# Fitting a helical minibinder to a FeoA-like domain

A surface that mixes hydrophobic patches, charged side chains and exposed backbone poses a chemical problem: a binder must cover the nonpolar groups without leaving the polar ones short of partners. The target here, a ferrous iron transporter FeoA-like domain-containing protein from Rhodospirillaceae, presented such a surface to a 63-residue minibinder. All structures and binding outcomes were computed predictions, not measurements.

Target sequence: MTHLSPQTSQGQTAPVTVRALPLGEAREGDVVRVITFRGGGRAVEELLAAGLTPGRVCSVAGMGPGGAVLVDFEGRRLAIGGNVARDIWVRLVGA

Starting binder: DESRAWRLFRYFLQALKEFVEFVREILKNGEASEEELEDIKEFKRILKENFKYYRKIIKERKQ

Here is the predicted structure of the unmutated complex.
Amino acid sequence: MTHLSPQTSQGQTAPVTVRALPLGEAREGDVVRVITFRGGGRAVEELLAAGLTPGRVCSVAGMGPGGAVLVDFEGRRLAIGGNVARDIWVRLVGA
Amino acid sequence: DESRAWRLFRYFLQALKEFVEFVREILKNGEASEEELEDIKEFKRILKENFKYYRKIIKERKQ
Repeated sequence: MTHLSPQTSQGQTAPVTVRALPLGEAREGDVVRVITFRGGGRAVEELLAAGLTPGRVCSVAGMGPGGAVLVDFEGRRLAIGGNVARDIWVRLVGA
Repeated sequence: DESRAWRLFRYFLQALKEFVEFVREILKNGEASEEELEDIKEFKRILKENFKYYRKIIKERKQ
């Protein structure tokens, strides 16, 4: 075991760690990749049918009250209500 | 032609692929952190619940 120094923050700026978060917690300007949906309700099926499927890369164009999210992908813009947005699991990509 | 149940199952398979790639990306740089392990566990739990739901739908259609 080498001598361990205290580490405050590692000092890394690159987004090498892959973290999952609900889409409703994303920020305007984030680029995200859809991982999965929590649950299987009608709202989820409508988003899947619109092309918001696992593996899809989107940009977050805006945020609204209650975690509502506006996303862009493939020349489309979808508004996603906060209740549904918290059930969409994404990971940050890019940058 | 297949039903809505079959389409939902294909989306589940896409999510399963995303899970494998998620874990692969995490482990690419070494051991997973505690936060990354919690993310893996939660993703796995969601997949289990979704699979259970889709299996039920598919089973009801096949009889």

Two binder helices formed the interface. Each variant was made from, and compared with, the current lead, meaning the best design up to that point. Target residues are labelled as such; all others belong to the binder.

## 1. Gln14Leu and Asn29Lys

The Gln14Leu/Asn29Lys variant's predicted engagement with the target remained steady. In helix 1, leucine rested against target Pro54 as glutamine had, suggesting that the amide was dispensable. In the loop, Asn29 had only grazed target Val16, and lysine merely brushed target Pro15 and Val16. Neither replacement was kept.

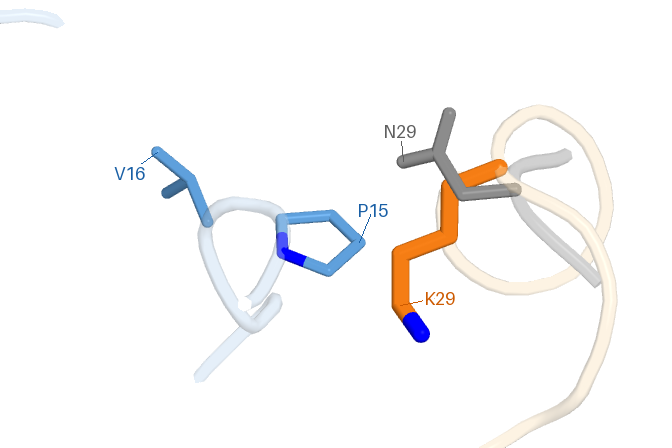
Asn29Lys beside target Pro15 and Val16, with the old side chain gray, the new one orange and target residues blue. In every panel, a dashed line is a polar contact in that particular model; some don't hold up in repeat predictions, and the text doesn't count them.

## 2. Glu25Asp

Variant Glu25Asp behaved in the model as an improved binder. The shorter helix 1 side chain kept its contact with target Val18 and gained a salt bridge to target Arg91, while Phe22 added packing against target Arg19 and Arg91. With the charge unchanged, the benefit probably came from better placement of the carboxylate. This variant became the current lead.

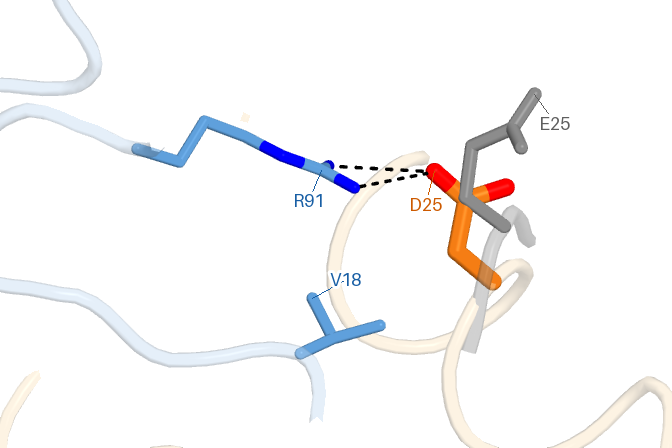
Glu25Asp with target Val18 and Arg91.

## 3. Tyr11Lys and Glu18Thr

Tyr11Lys with Glu18Thr greatly weakened predicted binding. On helix 1, Tyr11 had covered target Leu48 and Thr53, while Glu18 had paired with target Arg33 and lain against target Ile35, Pro54 and Gly55. The variant could not be placed reliably on the target, and this pair alone could not apportion the loss.

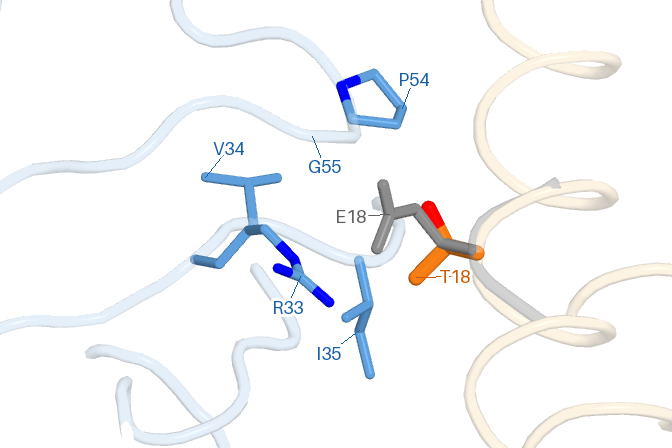
Glu18Thr, overlaid on the earlier design's pose, near target Arg33, Ile35 and Pro54.

## 4. Tyr11Lys

With Tyr11Lys alone, predicted binding got much worse. Again no dependable binding arrangement emerged. A flexible, charged lysine was presumably a poor substitute for a broad aromatic ring over target Leu48 and Thr53.

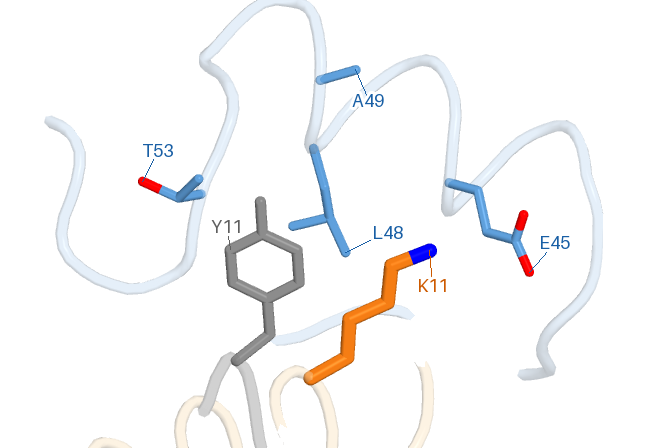
Tyr11Lys with target Glu45, Leu48, Ala49 and Thr53.

## 5. Phe22Tyr and Asn50Arg

Phe22Tyr in helix 1 and Asn50Arg in helix 2 together disfavored modelled binding. Tyrosine gained a hydrogen bond to the backbone of target Ala20 but lost the ring's contact with target Arg91. Asp39 gave up its own bond to that backbone and its salt bridge to target Arg19, so the hydroxyl may have displaced an existing partner. Arg50 preserved asparagine's hydrogen bonds to the backbone of target Phe37 and Gly39, although it could still have contributed to the decline.

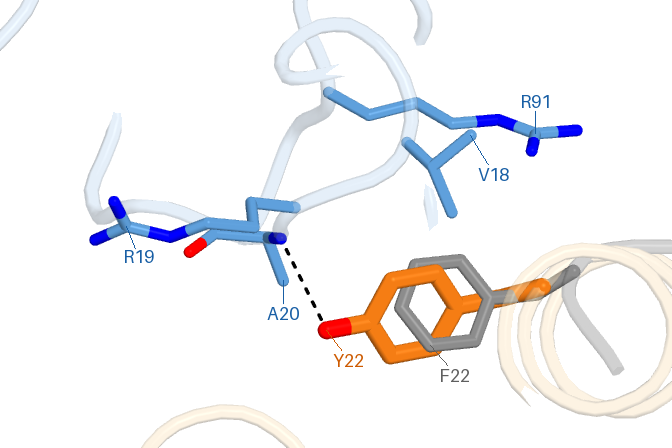
Phe22Tyr among target Val18, Arg19, Ala20 and Arg91.

## 6. Gln14Asn and Asn50Tyr

Against the current lead, Gln14Asn with Asn50Tyr was predicted to give a far poorer binder. Asn14 still met target Pro54, but Tyr50 lost the backbone hydrogen bonds and only skimmed target Phe37, Gly39 and Leu48. That loss was the likelier cause, though neither replacement was isolated.

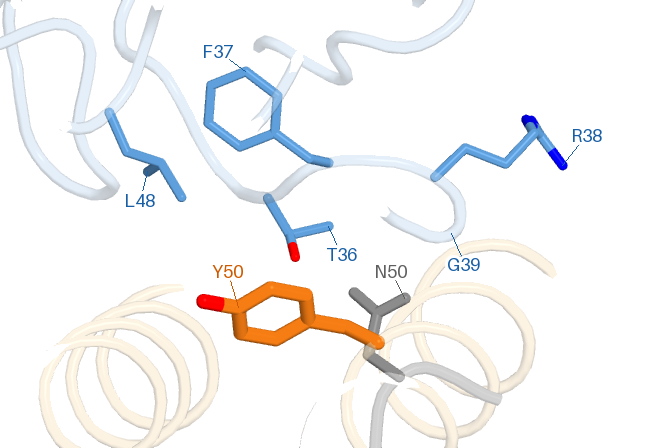
Asn50Tyr near target Phe37, Gly39 and Leu48.

## 7. Glu18Arg

The Glu18Arg variant's computed engagement faded sharply. Arginine retained the packing against target Ile35, Pro54 and Gly55, but put a positive charge beside target Arg33, where glutamate had formed a salt bridge. Exchanging attraction for repulsion plausibly explained the loss.

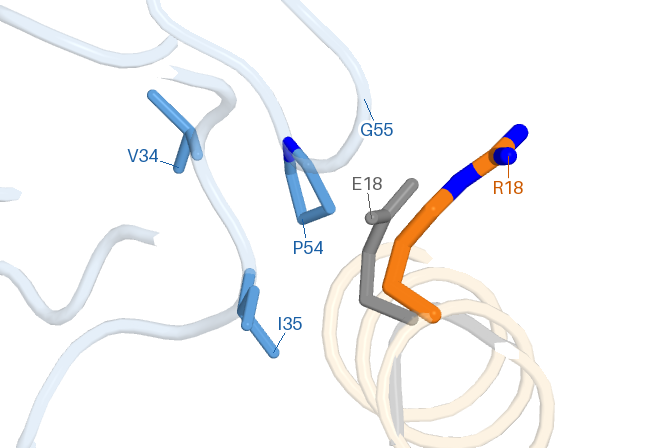
Glu18Arg near target Ile35, Pro54 and Gly55, with the old binder overlaid on the new pose.

## 8. Phe22Ala

Variant Phe22Ala was modelled as a severely compromised binder. The phenyl ring had spanned target Val18, Arg19, Ala20 and Arg91, whereas alanine scarcely reached target Ile35 and Arg91. A methyl group was apparently too small to cover these strands.

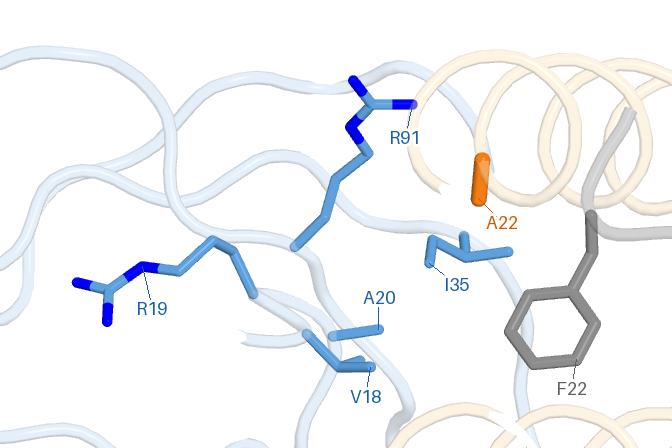
Phe22Ala with target Val18, Arg19, Ala20, Ile35 and Arg91.

## 9. Glu36His and Asp39Glu

Glu36His with Asp39Glu had essentially no effect on predicted binding. In helix 2, position 36 traded packing against target Thr17 for a hydrogen bond to the backbone of target Val18. Glu39 kept the salt bridge to target Arg19 but lost its packing there and the backbone bond to target Ala20. Gains and losses may have cancelled, and the current lead stood.

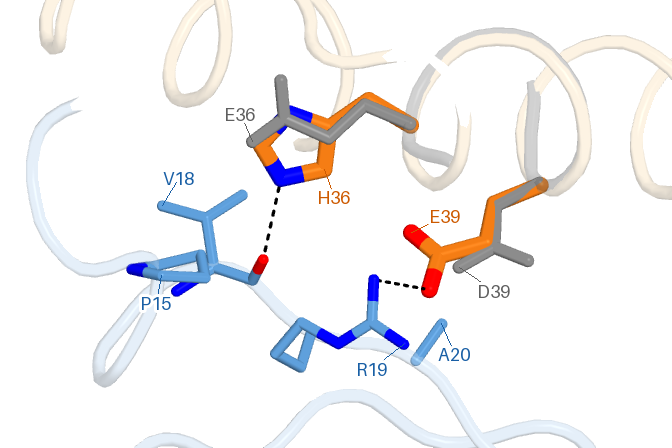
Glu36His and Asp39Glu near target Val18, Arg19 and Ala20, with the old binder overlaid on the new pose.

## 10. Glu18Asp and Phe22Met

With Glu18Asp and Phe22Met, computed binding got far worse. No trustworthy placement was available to show new contacts. Aspartate might have fallen short of target Arg33, and methionine lacked the flat face that had covered the target's strands, but the two effects could not be separated.

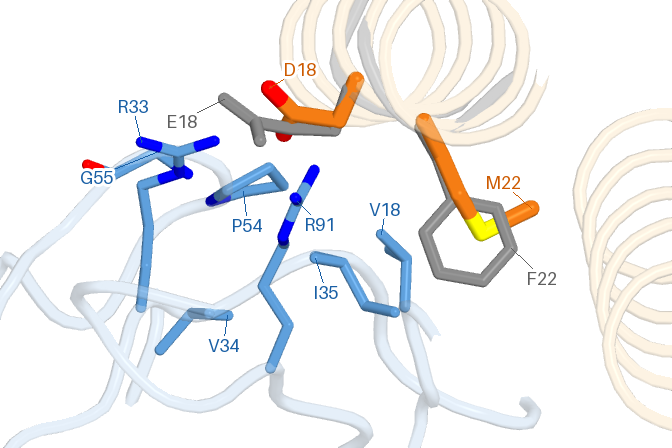
Glu18Asp and Phe22Met, overlaid on the earlier design's pose, near target Val18, Arg33, Ile35 and Arg91.

## 11. Ile26Leu

Ile26Leu, in helix 1, disfavored predicted binding. Both isomers rested on target Val18, but with leucine present, Phe22 lost contact with target Arg19, and Asp39 lost its polar links to target Arg19 and Ala20. Moving the side chain's branch point may have disturbed the neighboring fit.

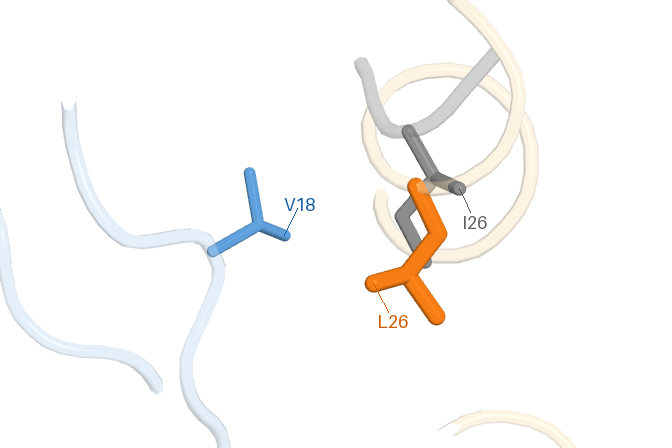
Ile26Leu against target Val18.

## 12. Asn50Asp

Asn50Asp was predicted to leave the design a poorer binder than the current lead. The hydrogen bonds to the backbone of target Phe37 and Gly39 gave way to glancing contact. Aspartate matches asparagine in size but cannot ordinarily donate a side-chain hydrogen bond, which suggested that this position needed a donor.

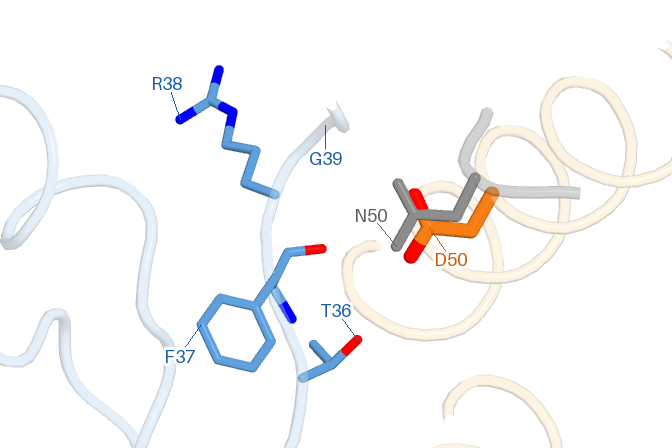
Asn50Asp beside target Thr36, Phe37, Arg38 and Gly39.

## 13. Ile26Met

The Ile26Met variant's engagement was predicted to fade. Methionine still lay against target Val18, and no lost contact explained the result. Like leucine, however, it lacked isoleucine's branch at the beta carbon.

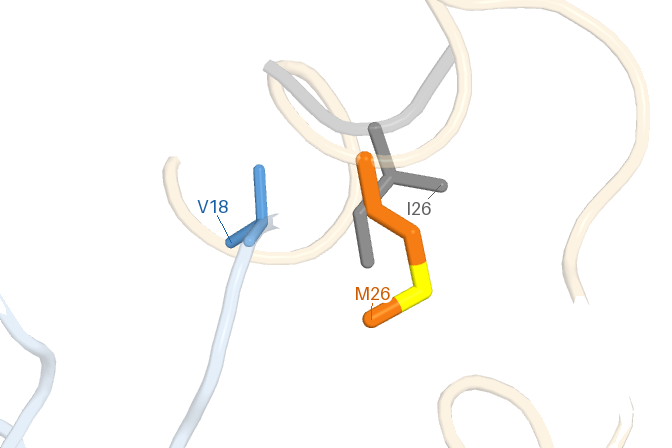
Ile26Met against target Val18.

## 14. Ile26Val

Variant Ile26Val was computed to be roughly equivalent to the current lead and was not adopted. Valine preserved the contact with target Val18 despite having one carbon fewer. Compared with leucine and methionine, it suggested that a beta-branched shape mattered more here than bulk.

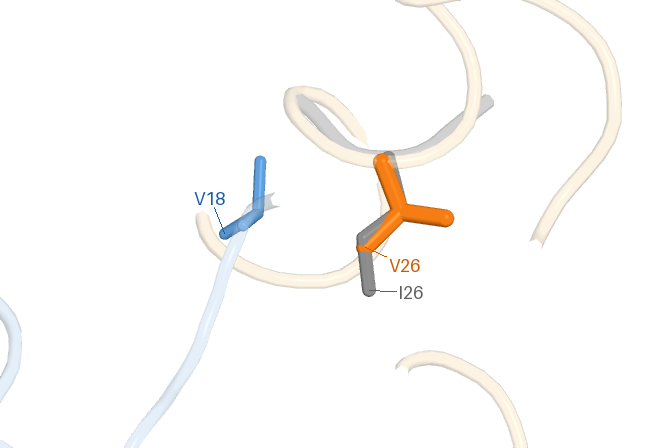
Ile26Val against target Val18.

## 15. Leu8Lys and Ile26Ala

Leu8Lys with Ile26Ala weakened modelled binding. In helix 1, Lys8 retained leucine's packing against target Glu45 and added a salt bridge, while Ala26 hardly reached target Val18. The lost hydrophobic contact may have outweighed the new ion pair, although lysine's own effect remained unknown.

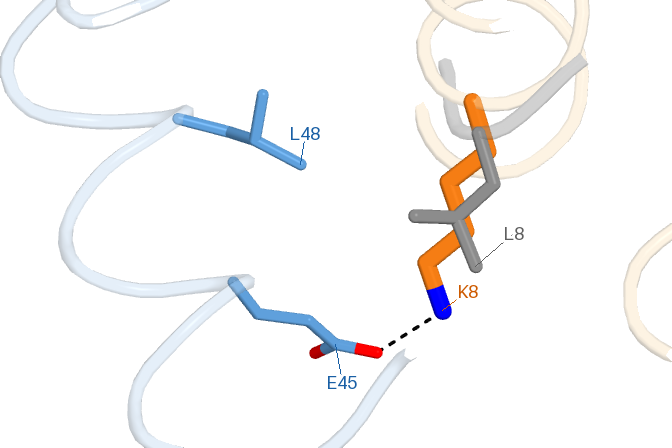
Leu8Lys with target Glu45 and Leu48.

## 16. Glu42Asp and Asn50Tyr

For Glu42Asp combined with Asn50Tyr, predicted binding got much worse. On helix 2, Glu42 had leaned on target Trp89 and Asn50 had bonded to the target's backbone; the variant's position was too uncertain to read. Tyr50 had now appeared in two large losses, which implicated it without clearing Asp42.

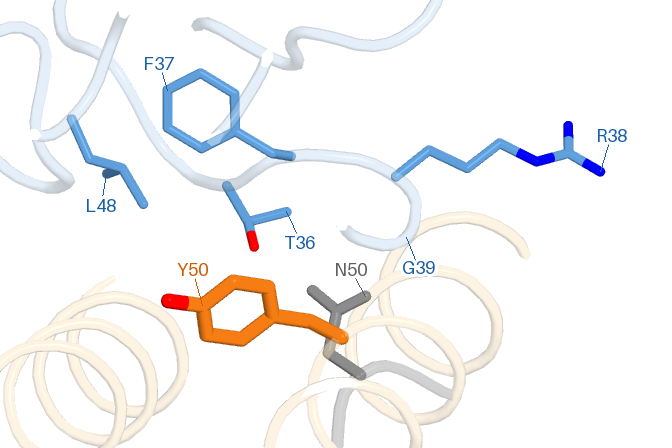
Asn50Tyr with target Thr36, Phe37, Arg38, Gly39 and Leu48.

## 17. Arg4Lys and Phe43Ile

Arg4Lys in helix 1 and Phe43Ile in helix 2 together favored predicted binding. Lys4 maintained the salt bridge to target Glu45 and also packed against it. Position 43 kept its contact with target Ile35 but exchanged target Thr36 for Trp89.

Elsewhere, Tyr11 gained packing against target Pro54, Phe22 against target Ile35 and Asp39 against target Ala20, while Leu8 left target Glu45. The smaller side chains may have let the helices settle more snugly, but neither could be credited alone. Both joined Asp25 in the current lead.

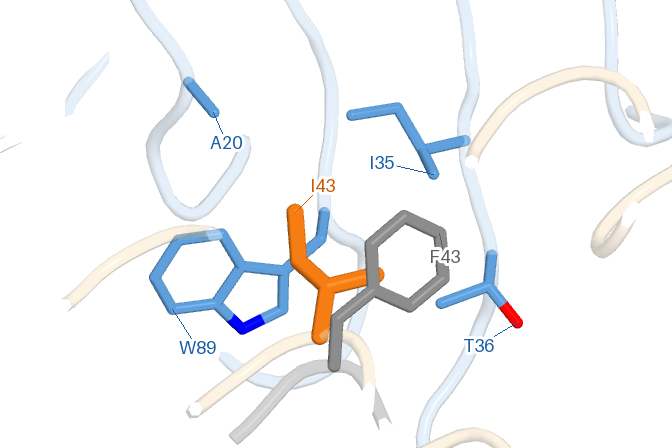
Phe43Ile among target Ala20, Ile35, Thr36 and Trp89.

## 18. Glu21Asp and Ile43Met

Against the current lead, Glu21Asp with Ile43Met was predicted to yield a poorer binder. In helix 1, Glu21 had only brushed target Arg33 and Arg91, and aspartate brushed just the latter. Met43 added target Ala20 to isoleucine's contacts, but Tyr11 lost target Pro54 and Leu8 returned to target Glu45. The longer methionine might have shifted the helices, though the contacts left the cause unsettled.

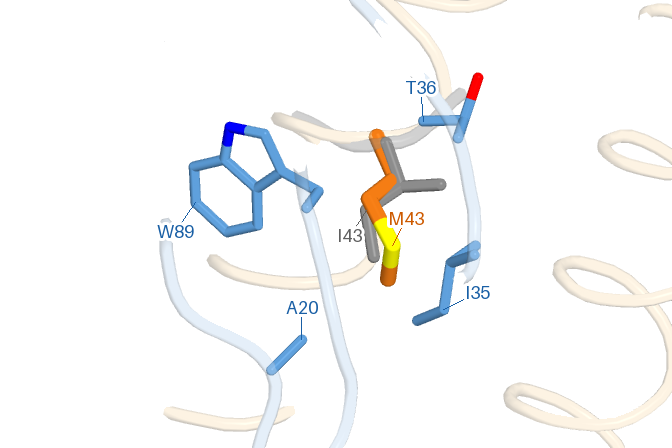
Ile43Met among target Ala20, Ile35, Thr36 and Trp89.

## 19. Arg7Met and Ala15Ser

The Arg7Met/Ala15Ser variant's expected engagement remained steady. In helix 1, Arg7 had made no consistent contact, and methionine only grazed target Glu45. Ser15 kept alanine's packing against target Thr36 and Pro54, adding hydrogen bonds to target Thr36 and the backbone of target Ile35. These may only have repaid the cost of removing water from the hydroxyl. Neither replacement was kept.

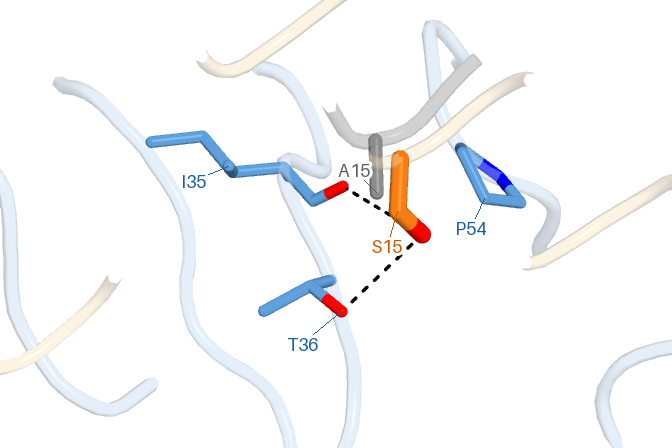
Ala15Ser with target Ile35, Thr36 and Pro54.

## The final design and what the target wants

The best design carried Arg4Lys, Glu25Asp and Phe43Ile. It was predicted to bind far better than the starting binder, and its interface was modelled with confidence.

Final binder: DESKAWRLFRYFLQALKEFVEFVRDILKNGEASEEELEDIKEIKRILKENFKYYRKIIKERKQ

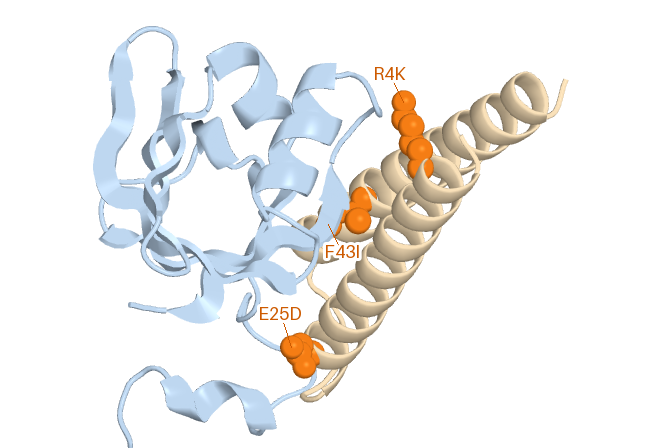
The final complex, with the target pale blue, the binder pale orange and side chains that differ from the start as orange spheres.

On helix 1, the predictions favored aromatic rings interspersed with well-placed acids: Tyr11 over target Leu48 and Thr53, Phe22 over target Val18 and Ala20, Glu18 opposite target Arg33, and the shorter Asp25 opposite target Arg91. Position 26 did best with beta-branched isoleucine or valine. On helix 2, they favored a compact hydrogen-bond donor, Asn50, for the backbone of target Phe37 and Gly39. Ile43 against target Ile35 and Trp89 was favored in combination with Lys4 at target Glu45.

The same predictions argued against lysine at position 11, a positive charge at 18, a small side chain at 22, leucine or methionine at 26, and aspartate or probably tyrosine at 50. Added hydrogen bonds and salt bridges did not reliably improve predicted binding, so they were best judged alongside the contacts lost in making them.